A Minibinder for RNA-Binding Protein S4, Mutation by Mutation

The target was RNA-binding protein S4 from Hyphomicrobiales, in a sequence that may cover just one domain of the protein. Its binding site lay across several beta strands and the loops beside them, where valine, isoleucine and threonine side chains shared the surface with positively charged arginines.

Target sequence: MSDEAGQRIDLVLWHGRIVRTRADAAALARAGRVRVNGARVSTAARLVRLGDVVTVALHGGVRVVRVLGFAARRGGAEDARALIEDIRDSDTPDTSAAGPAWDKSGGDGMR

Starting binder, 64 residues long: PPYINESEADLEKTLMFAIRVEAGRAGVESGLIIFREWIAEEKEPILRRNLKRVYRKFAAEVAQ

The two are predicted to dock like this:
């Protein structure tokens, strides 16, 4: 069932260890606390694909993860890391390509 | 009940990264629309406040 093409959001959250139980994942999805590529999810069965960005508003904070792969079963912590990448784990400096052209429209030096 | 106060700085960094990722995927306007809709729906006051802060910072950066 968990083909490489997609996997249900409740399994993605559970296999990725974002939540402790699959029931918690389903509750979050039904409550509108989960977004896939910015679009709010309303069902636990919504398929997620590789490369999707999943945002989860949890009780203790927000998690943003990128889907790297799927597994047929729940694995260990290292296996979960291979399935999703939590952006907070990388602690990456601001290296966004969000459009540096907006920064001082040409005012280098003497502007 | 839980709160986000302890990790508020991390929350802002995470949300700034999230809006930049969405803008990179679908354009600046899409990132702004996504966050505006989230702000409208979010009832938790700490998360909503930080969403608004991130929205305003990003909008100012891309406008100027």
């Amino acid at each position: 069932m968990s083909d490489e093409a997609g996997q249900r959001i409740d399994l993605v959250l559970w296999h990725g260890r974002i939540v402790r139980t699959r029931a918690d994942a389903a509750a979050l999805a039904r409550a509108g606390r989960v977004r896939v590529n910015g679009a709010r999810v309303s069902t636990a069965a919504r398929l997620v694909r590789l490369g999707d960005v999943v945002t989860v508003a949890l009780h203790g904070g927000v998690r943003v993860v990128r889907v790297l792969g799927f597994a047929a079963r729940r694995g260990g912590a290292e296996d979960a890391r291979a399935l999703i990448e939590d952006i907070r784990d990388s602690d990456t400096p601001d290296t966004s390509a969000a459009g540096p052209a907006w920064d001082k429209s040409g005012g280098d030096g003497m502007r | 009940p839980p709160y986000i106060n302890e990790s508020e700085a991390d929350l802002e960094k995470t949300l700034m990264f999230a809006i930049r990722v969405e803008a990179g995927r679908a354009g600046v306007e899409s990132g702004l629309i996504i966050f505006r809709e989230w702000i409208a729906e979010e009832k938790e006051p700490i998360l909503r406040r930080n969403l608004k802060r991130v929205y305003r910072k990003f909008a100012a950066e891309v406008a100027q």

Every structure and every change in binding described here came from computer prediction, and none was measured at the bench.

In the starting model, the binder's N-terminal loop rested against target His59 and Gly61. Helix 1 presented Leu11, Thr14, Phe17 and Val21 to a largely nonpolar surface, while its Glu22 and Arg25 met target Asn37. Helix 2 contributed Ile34, Trp38 and Glu41, the following loop Glu42, and helix 3 Leu47. Each round compared one mutation in the binder with the reference, meaning the best design so far, which at first was the starting binder.

1. E22V, in helix 1, was computed to be unfavorable. Glu22 had lain against target Asn37 and hydrogen-bonded to the backbone of target Gly38. Valine still touched Asn37, but its side chain had no polar group for that bond. The binder shifted, bringing its Asn5 against target Gly60 and giving its Arg25 a hydrogen bond to the backbone of target Gly51 and a salt bridge with target Asp52. These gains apparently did not make up for the loss, and Glu22 stayed.

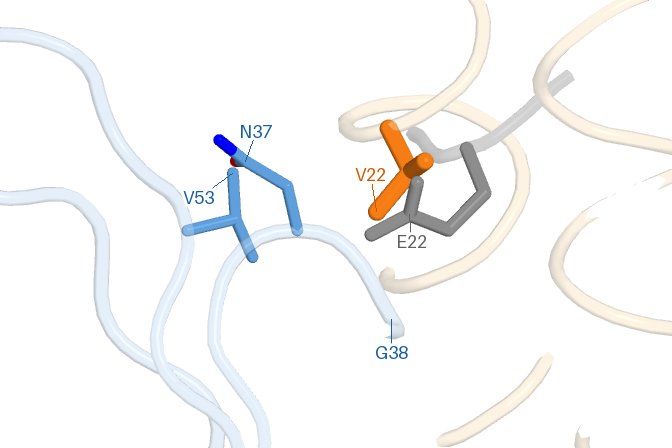
E22V beside target Asn37, Gly38 and Val53, with the old side chain in gray, the new one in orange and target residues in blue. Dashes in these pictures mark polar contacts in a single prediction; a bond that most other predictions lack is treated as absent in the text.

2. With T14I, predicted affinity decreased sharply. Thr14, in helix 1, had sat against target Val64 and Arg88. Isoleucine replaced its hydroxyl with a larger hydrocarbon group, and the binder could no longer be placed reliably on the target. Crowding or the loss of polarity could have been responsible.

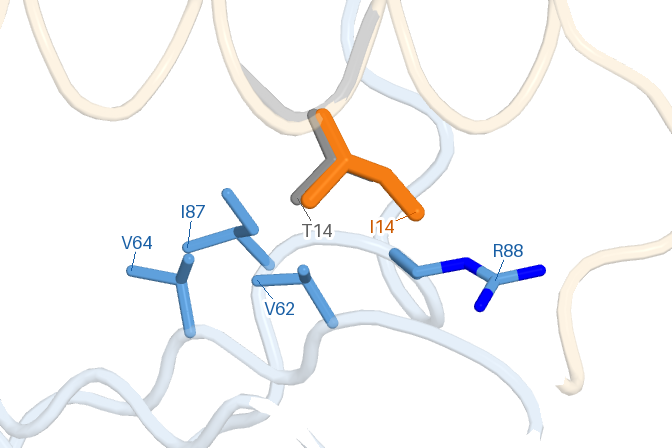
T14I, overlaid on the reference pose, with target Val62, Val64, Ile87 and Arg88.

3. L11Y ranked far worse than the reference. Leu11 of helix 1 had made a nonpolar contact with target Val62, whereas the tyrosine variant found no well-defined binding position. A long, rigid ring ending in a hydroxyl probably fitted poorly where leucine had met the valine.

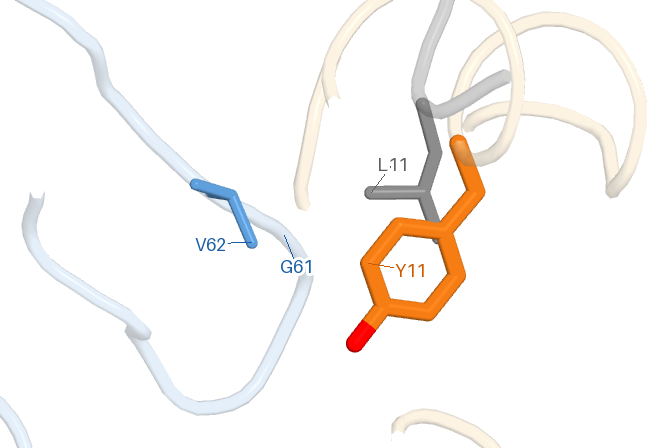
L11Y next to target Gly61 and Val62.

4. Predicted binding was weaker with Y3F, in the N-terminal loop. Tyr3 had only grazed target His59. Without the hydroxyl, the ring settled against target Leu58 and the binder moved. Phenylalanine beside leucine is ordinarily a good pairing, so the contacts did not explain the decline.

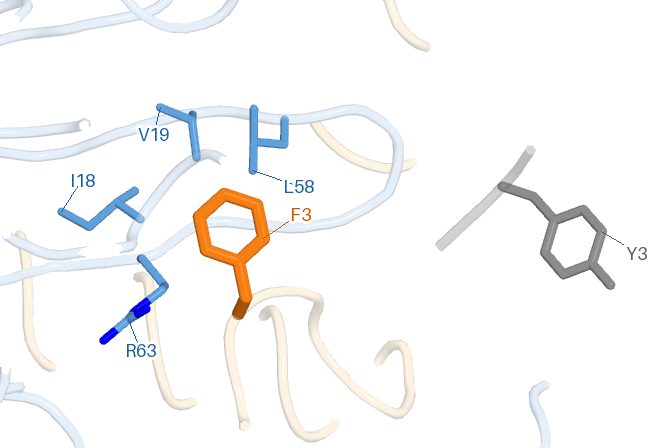
Y3F with target Ile18, Val19, Leu58 and Arg63, the old binder superimposed on the new pose.

5. E42H was computed to be strongly unfavorable. From the loop after helix 2, Glu42 had formed a salt bridge with target Arg33. Histidine offered no negative charge to that arginine, a likely reason why the binder's placement became uncertain.

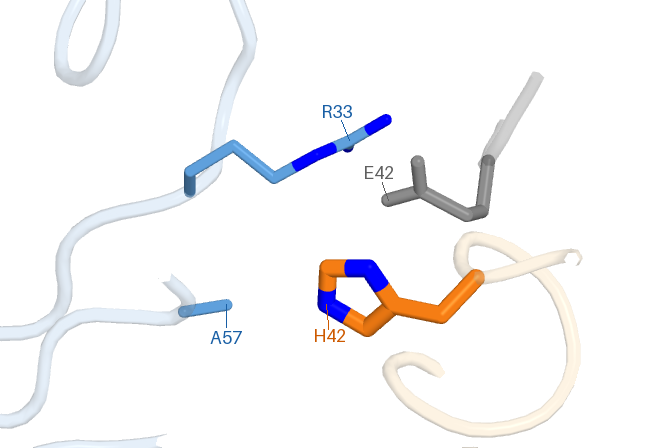
E42H near target Arg33 and Ala57.

6. L11V lowered predicted affinity. Valine kept the nonpolar character of Leu11 but was shorter, and may have fallen short of target Val62; it is also less suited to a helix. No dependable pose emerged to confirm either idea. Together with round 3, this suggested that leucine's size and shape mattered, with the smaller replacement costing less than the aromatic one.

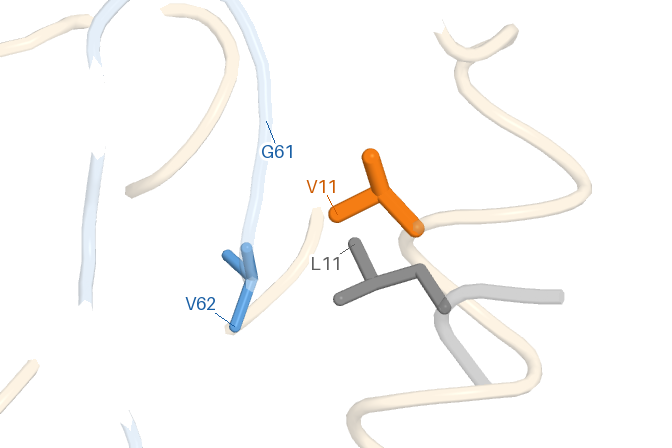
L11V alongside target Gly61 and Val62.

7. E42Y made predicted binding much weaker. The acid that had paired with target Arg33 gave way to a neutral ring, and the complex had no trustworthy arrangement. Aromatic rings can stack against arginine, but neither tyrosine nor histidine appeared able to stand in for the charge pair here.

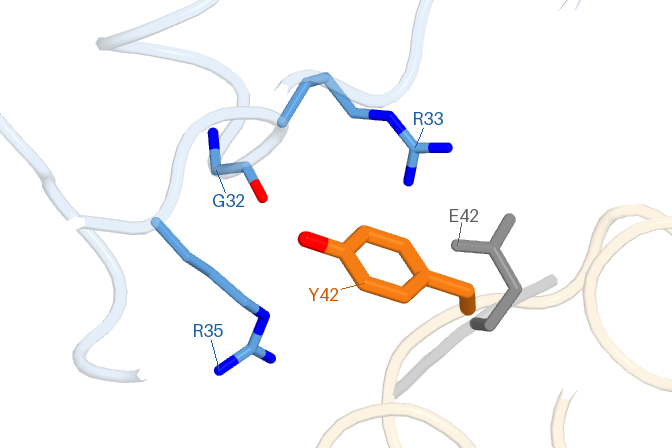
E42Y, placed on the reference pose, with target Gly32, Arg33 and Arg35.

8. Y3A left predicted affinity essentially unchanged. Alanine brushed target His59 as lightly as tyrosine had, while a shift in pose brought binder Glu41 into closer contact with target Arg40. The ring therefore seemed dispensable in this design, although removing it brought no advantage, and the reference kept Tyr3.

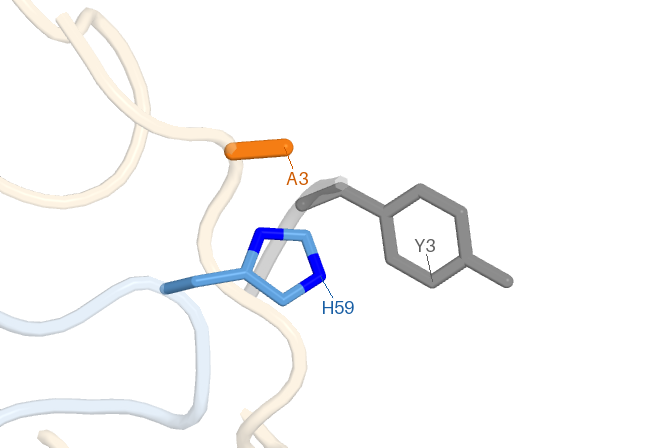
Y3A by target His59, with the old binder fitted onto the new pose.

9. E22N ranked worse. The shorter, neutral asparagine only skimmed target Asn37, Gly38 and Val53, and the hydrogen bond to the Gly38 backbone was gone. As the binder moved, its Arg25 lost its close fit against target Asn37, while its Asn5 gained a hydrogen bond to the backbone of target Val62. Since both valine and asparagine fared poorly, glutamate's reach, and perhaps its charge, seemed to count for more than polarity alone.

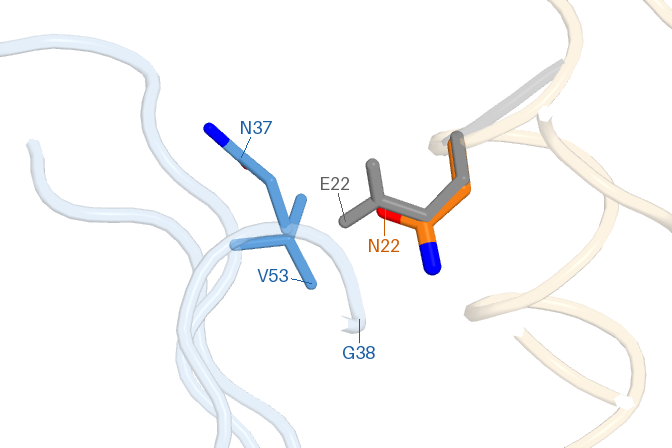
E22N with target Asn37, Gly38 and Val53, the old binder aligned to the new pose.

10. Predicted affinity fell steeply with R20D. Arg20, in helix 1, had made no persistent contact with the target, and the aspartate variant had no settled pose, so contacts offered no explanation. Reversing the charge may have altered longer-range electrostatics, or aspartate, a poor helix former, may have destabilized the helix.

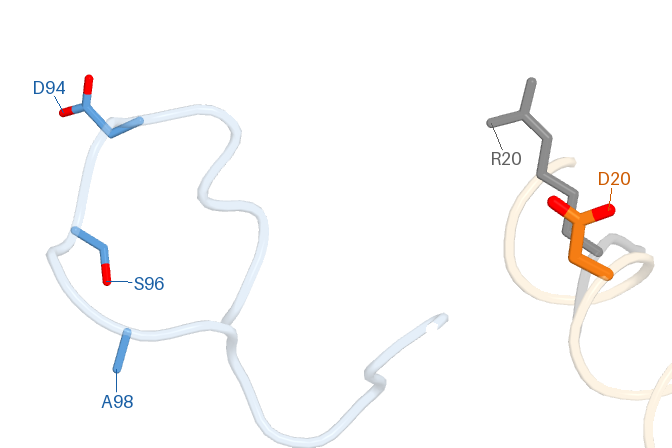
R20D with target Asp94, Ser96 and Ala98.

11. W38K was computed to be highly unfavorable. The broad indole of Trp38, on helix 2, had covered target Arg35 and Thr55. With lysine, no reliable binding mode remained. The mutation plausibly did harm both by removing a flat packing surface and by putting a positive charge near a target arginine.

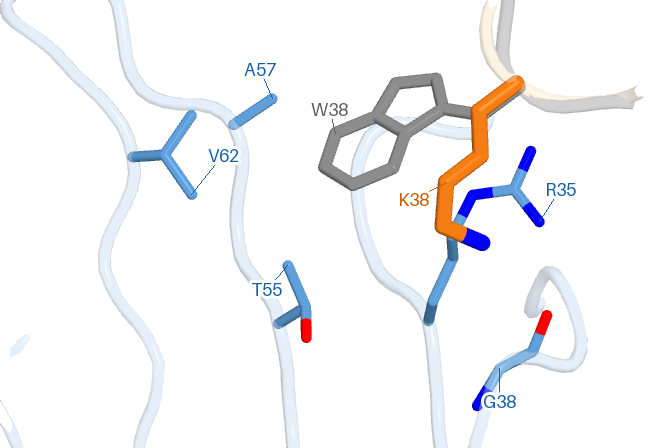
W38K, superimposed on the reference pose, among target Arg35, Gly38, Thr55, Ala57 and Val62.

12. E37L weakened predicted binding. Glu37 of helix 2 had no regular partner on the target, yet leucine there left the binder's position in doubt. No lost contact accounted for this. The acid may have helped the binder's own fold, or its general attraction to an arginine-rich site.

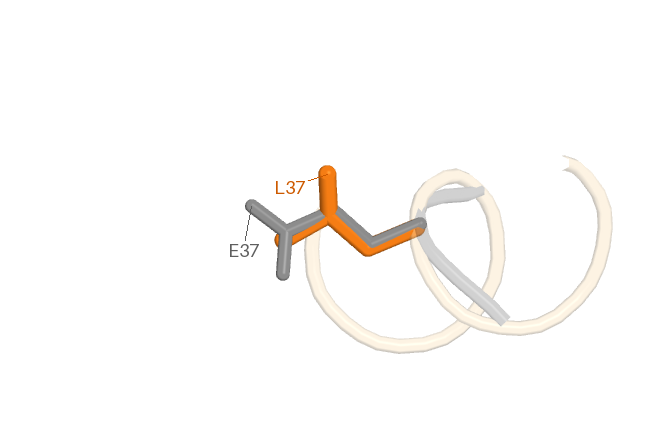
E37L, overlaid on the reference pose, with no target residue near enough to be drawn.

13. V21L, in helix 1, ranked below the reference. Val21 had touched target Val53, and leucine reached target Ile87 as well. The binder shifted, its Asn5 hydrogen-bonding to the backbone of target Val62 and its Leu11 and Glu44 meeting target Gly61 and Gly60, respectively. The added contacts did not account for the result, though the larger side chain may have pushed the binder into a poorer overall fit.

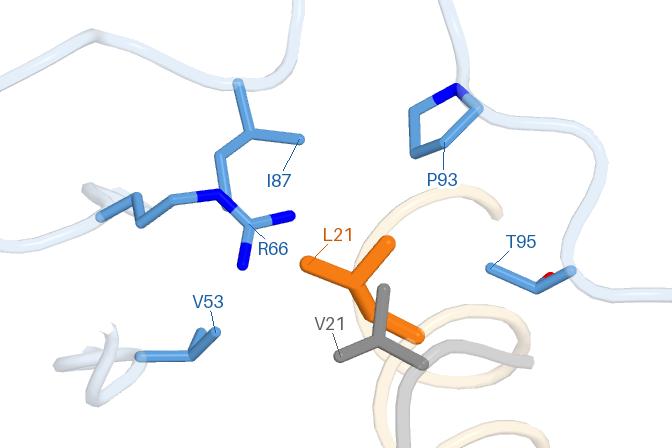
V21L amid target Val53, Arg66, Ile87, Pro93 and Thr95.

14. T14V decreased predicted affinity. Valine has nearly the shape of threonine, with a methyl in place of the hydroxyl, yet the pose that had held Thr14 against target Val64 and Arg88 gave way to an uncertain one. This pointed to a role for the hydroxyl, although no hydrogen bond from it to the target was seen. Isoleucine's extra bulk could then explain the larger loss in round 2.

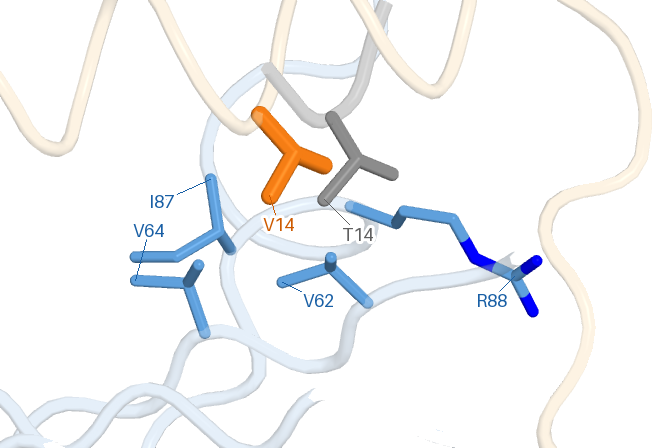
T14V facing target Val62, Val64, Ile87 and Arg88.

15. R25L was computed to be unfavorable. Arg25, in helix 1, had both leaned on target Asn37 and hydrogen-bonded to it. Leucine's side chain could not make that bond, which may be why the variant lacked a clear pose. The starting binder remained the reference.

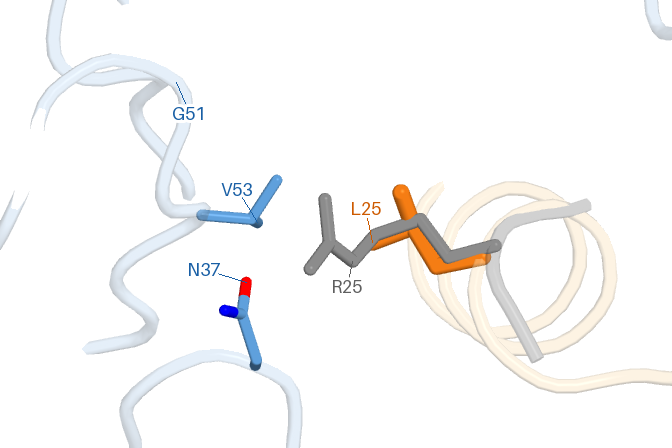
R25L, set on the reference pose, with target Asn37, Gly51 and Val53.

16. With F17I, predicted affinity increased greatly. Phe17, in helix 1, had rested on target Ile87 alone. Isoleucine kept that contact and also met target Arg88, Asp89 and Thr92. In the adjusted pose, binder Asn5 lay against target Gly61 and hydrogen-bonded to the backbone of target Val62. That bond had also appeared in rounds 9 and 13, so it was unlikely to explain the gain by itself. More probably, the compact branched side chain fitted this stretch of the target more closely than the ring had. The F17I design became the reference.

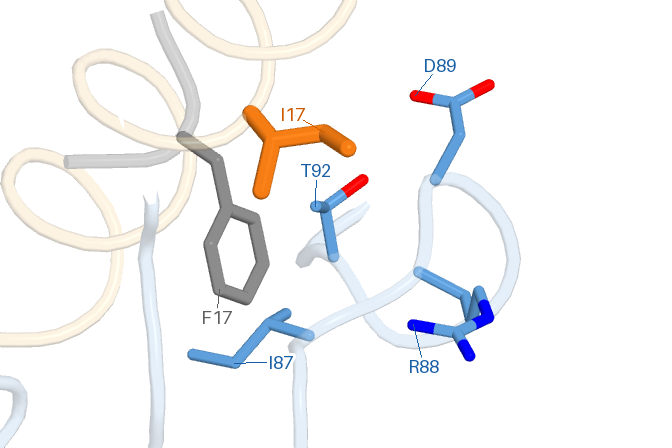
F17I against target Ile87, Arg88, Asp89 and Thr92.

17. E42A, added to the F17I design, ranked worse. The salt bridge with target Arg33 disappeared, and alanine made no lasting contact of its own. The binder also shifted, drawing its Leu47 away from target Val62. Small and aromatic replacements had now both fared poorly, implicating the missing negative charge. Glu42 was retained.

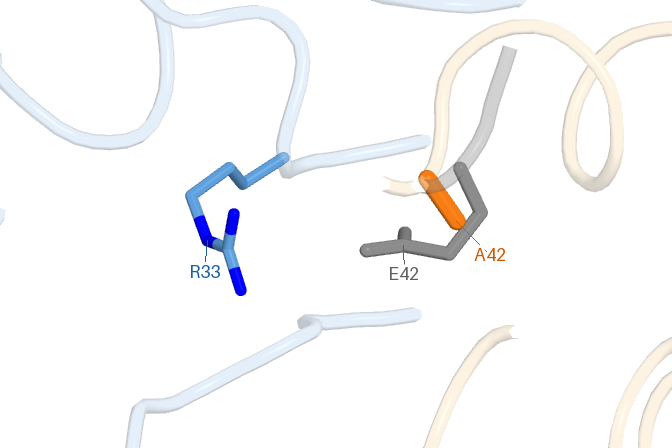
E42A opposite target Arg33.

18. Predicted binding was stronger with I34F. Ile34, on helix 2, had touched only target Gly38. Phenylalanine kept that contact and, with a shift in pose, reached target Arg35 too. Glycine leaves the backbone exposed and arginine offers a long side chain with a flat end, so a ring probably covered this patch better. I34F joined F17I in the reference.

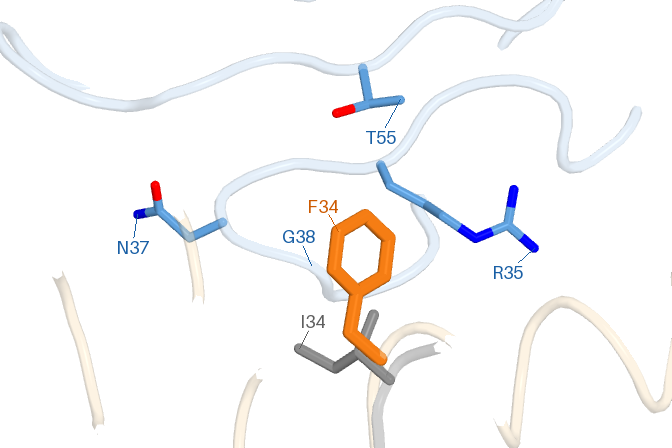
I34F beside target Arg35, Asn37, Gly38 and Thr55.

19. V28P ranked about level with the reference. Neither valine nor proline at this helix 2 position stayed in contact with the target. Proline often disrupts helices, but is tolerated near their beginnings, which may have applied here. The mutation was not carried forward.

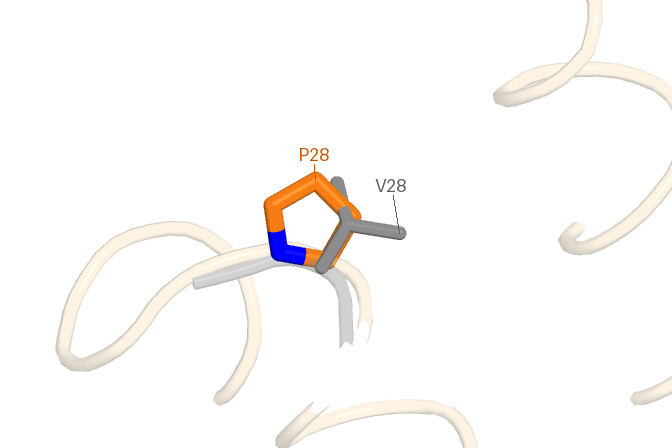
V28P, with the old binder overlaid on the new pose and no target residue close enough to show.

The best design overall was F17I+I34F, which ranked far better than the starting binder and had a confidently predicted interface.

Final sequence: PPYINESEADLEKTLMIAIRVEAGRAGVESGLIFFREWIAEEKEPILRRNLKRVYRKFAAEVAQ

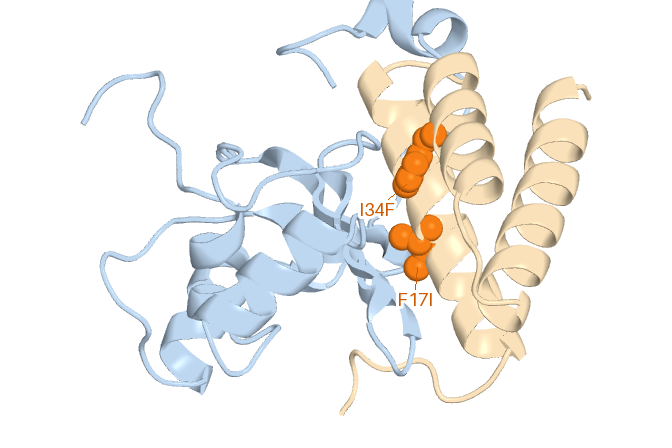
The whole final complex, with the target in pale blue, the binder in pale orange and the side chains changed by F17I+I34F as orange spheres.

On helix 1, the predictions favored aliphatic side chains of closely matched size: leucine at binder position 11 against target Val62, isoleucine at 17 against target Ile87, Arg88, Asp89 and Thr92, and valine at 21 against target Val53. On helix 2 they favored aromatic rings, with binder Phe34 over target Arg35 and Gly38, and binder Trp38 over target Arg35, Thr55 and Val62. The choice between isoleucine and phenylalanine thus went opposite ways at 17 and 34, apparently according to the shape of the surface beneath.

Around this packing, the predictions favored keeping the binder's polar residues: Thr14, the long side chains of Glu22 and Arg25 near target Asn37, and Glu42 paired with target Arg33. Binder Glu41 bridged target Arg35 and Arg40 in both the starting and final models, though it was never varied. The changes to avoid, by these predictions, were removing the acid at 42, putting lysine at 38, making 14 or 25 nonpolar, shortening 22, and resizing 11 or 21. Binder Arg20 and Glu37 were also better left alone despite lacking steady target contacts. Position 28 tolerated proline, and position 3 tolerated alanine but not phenylalanine.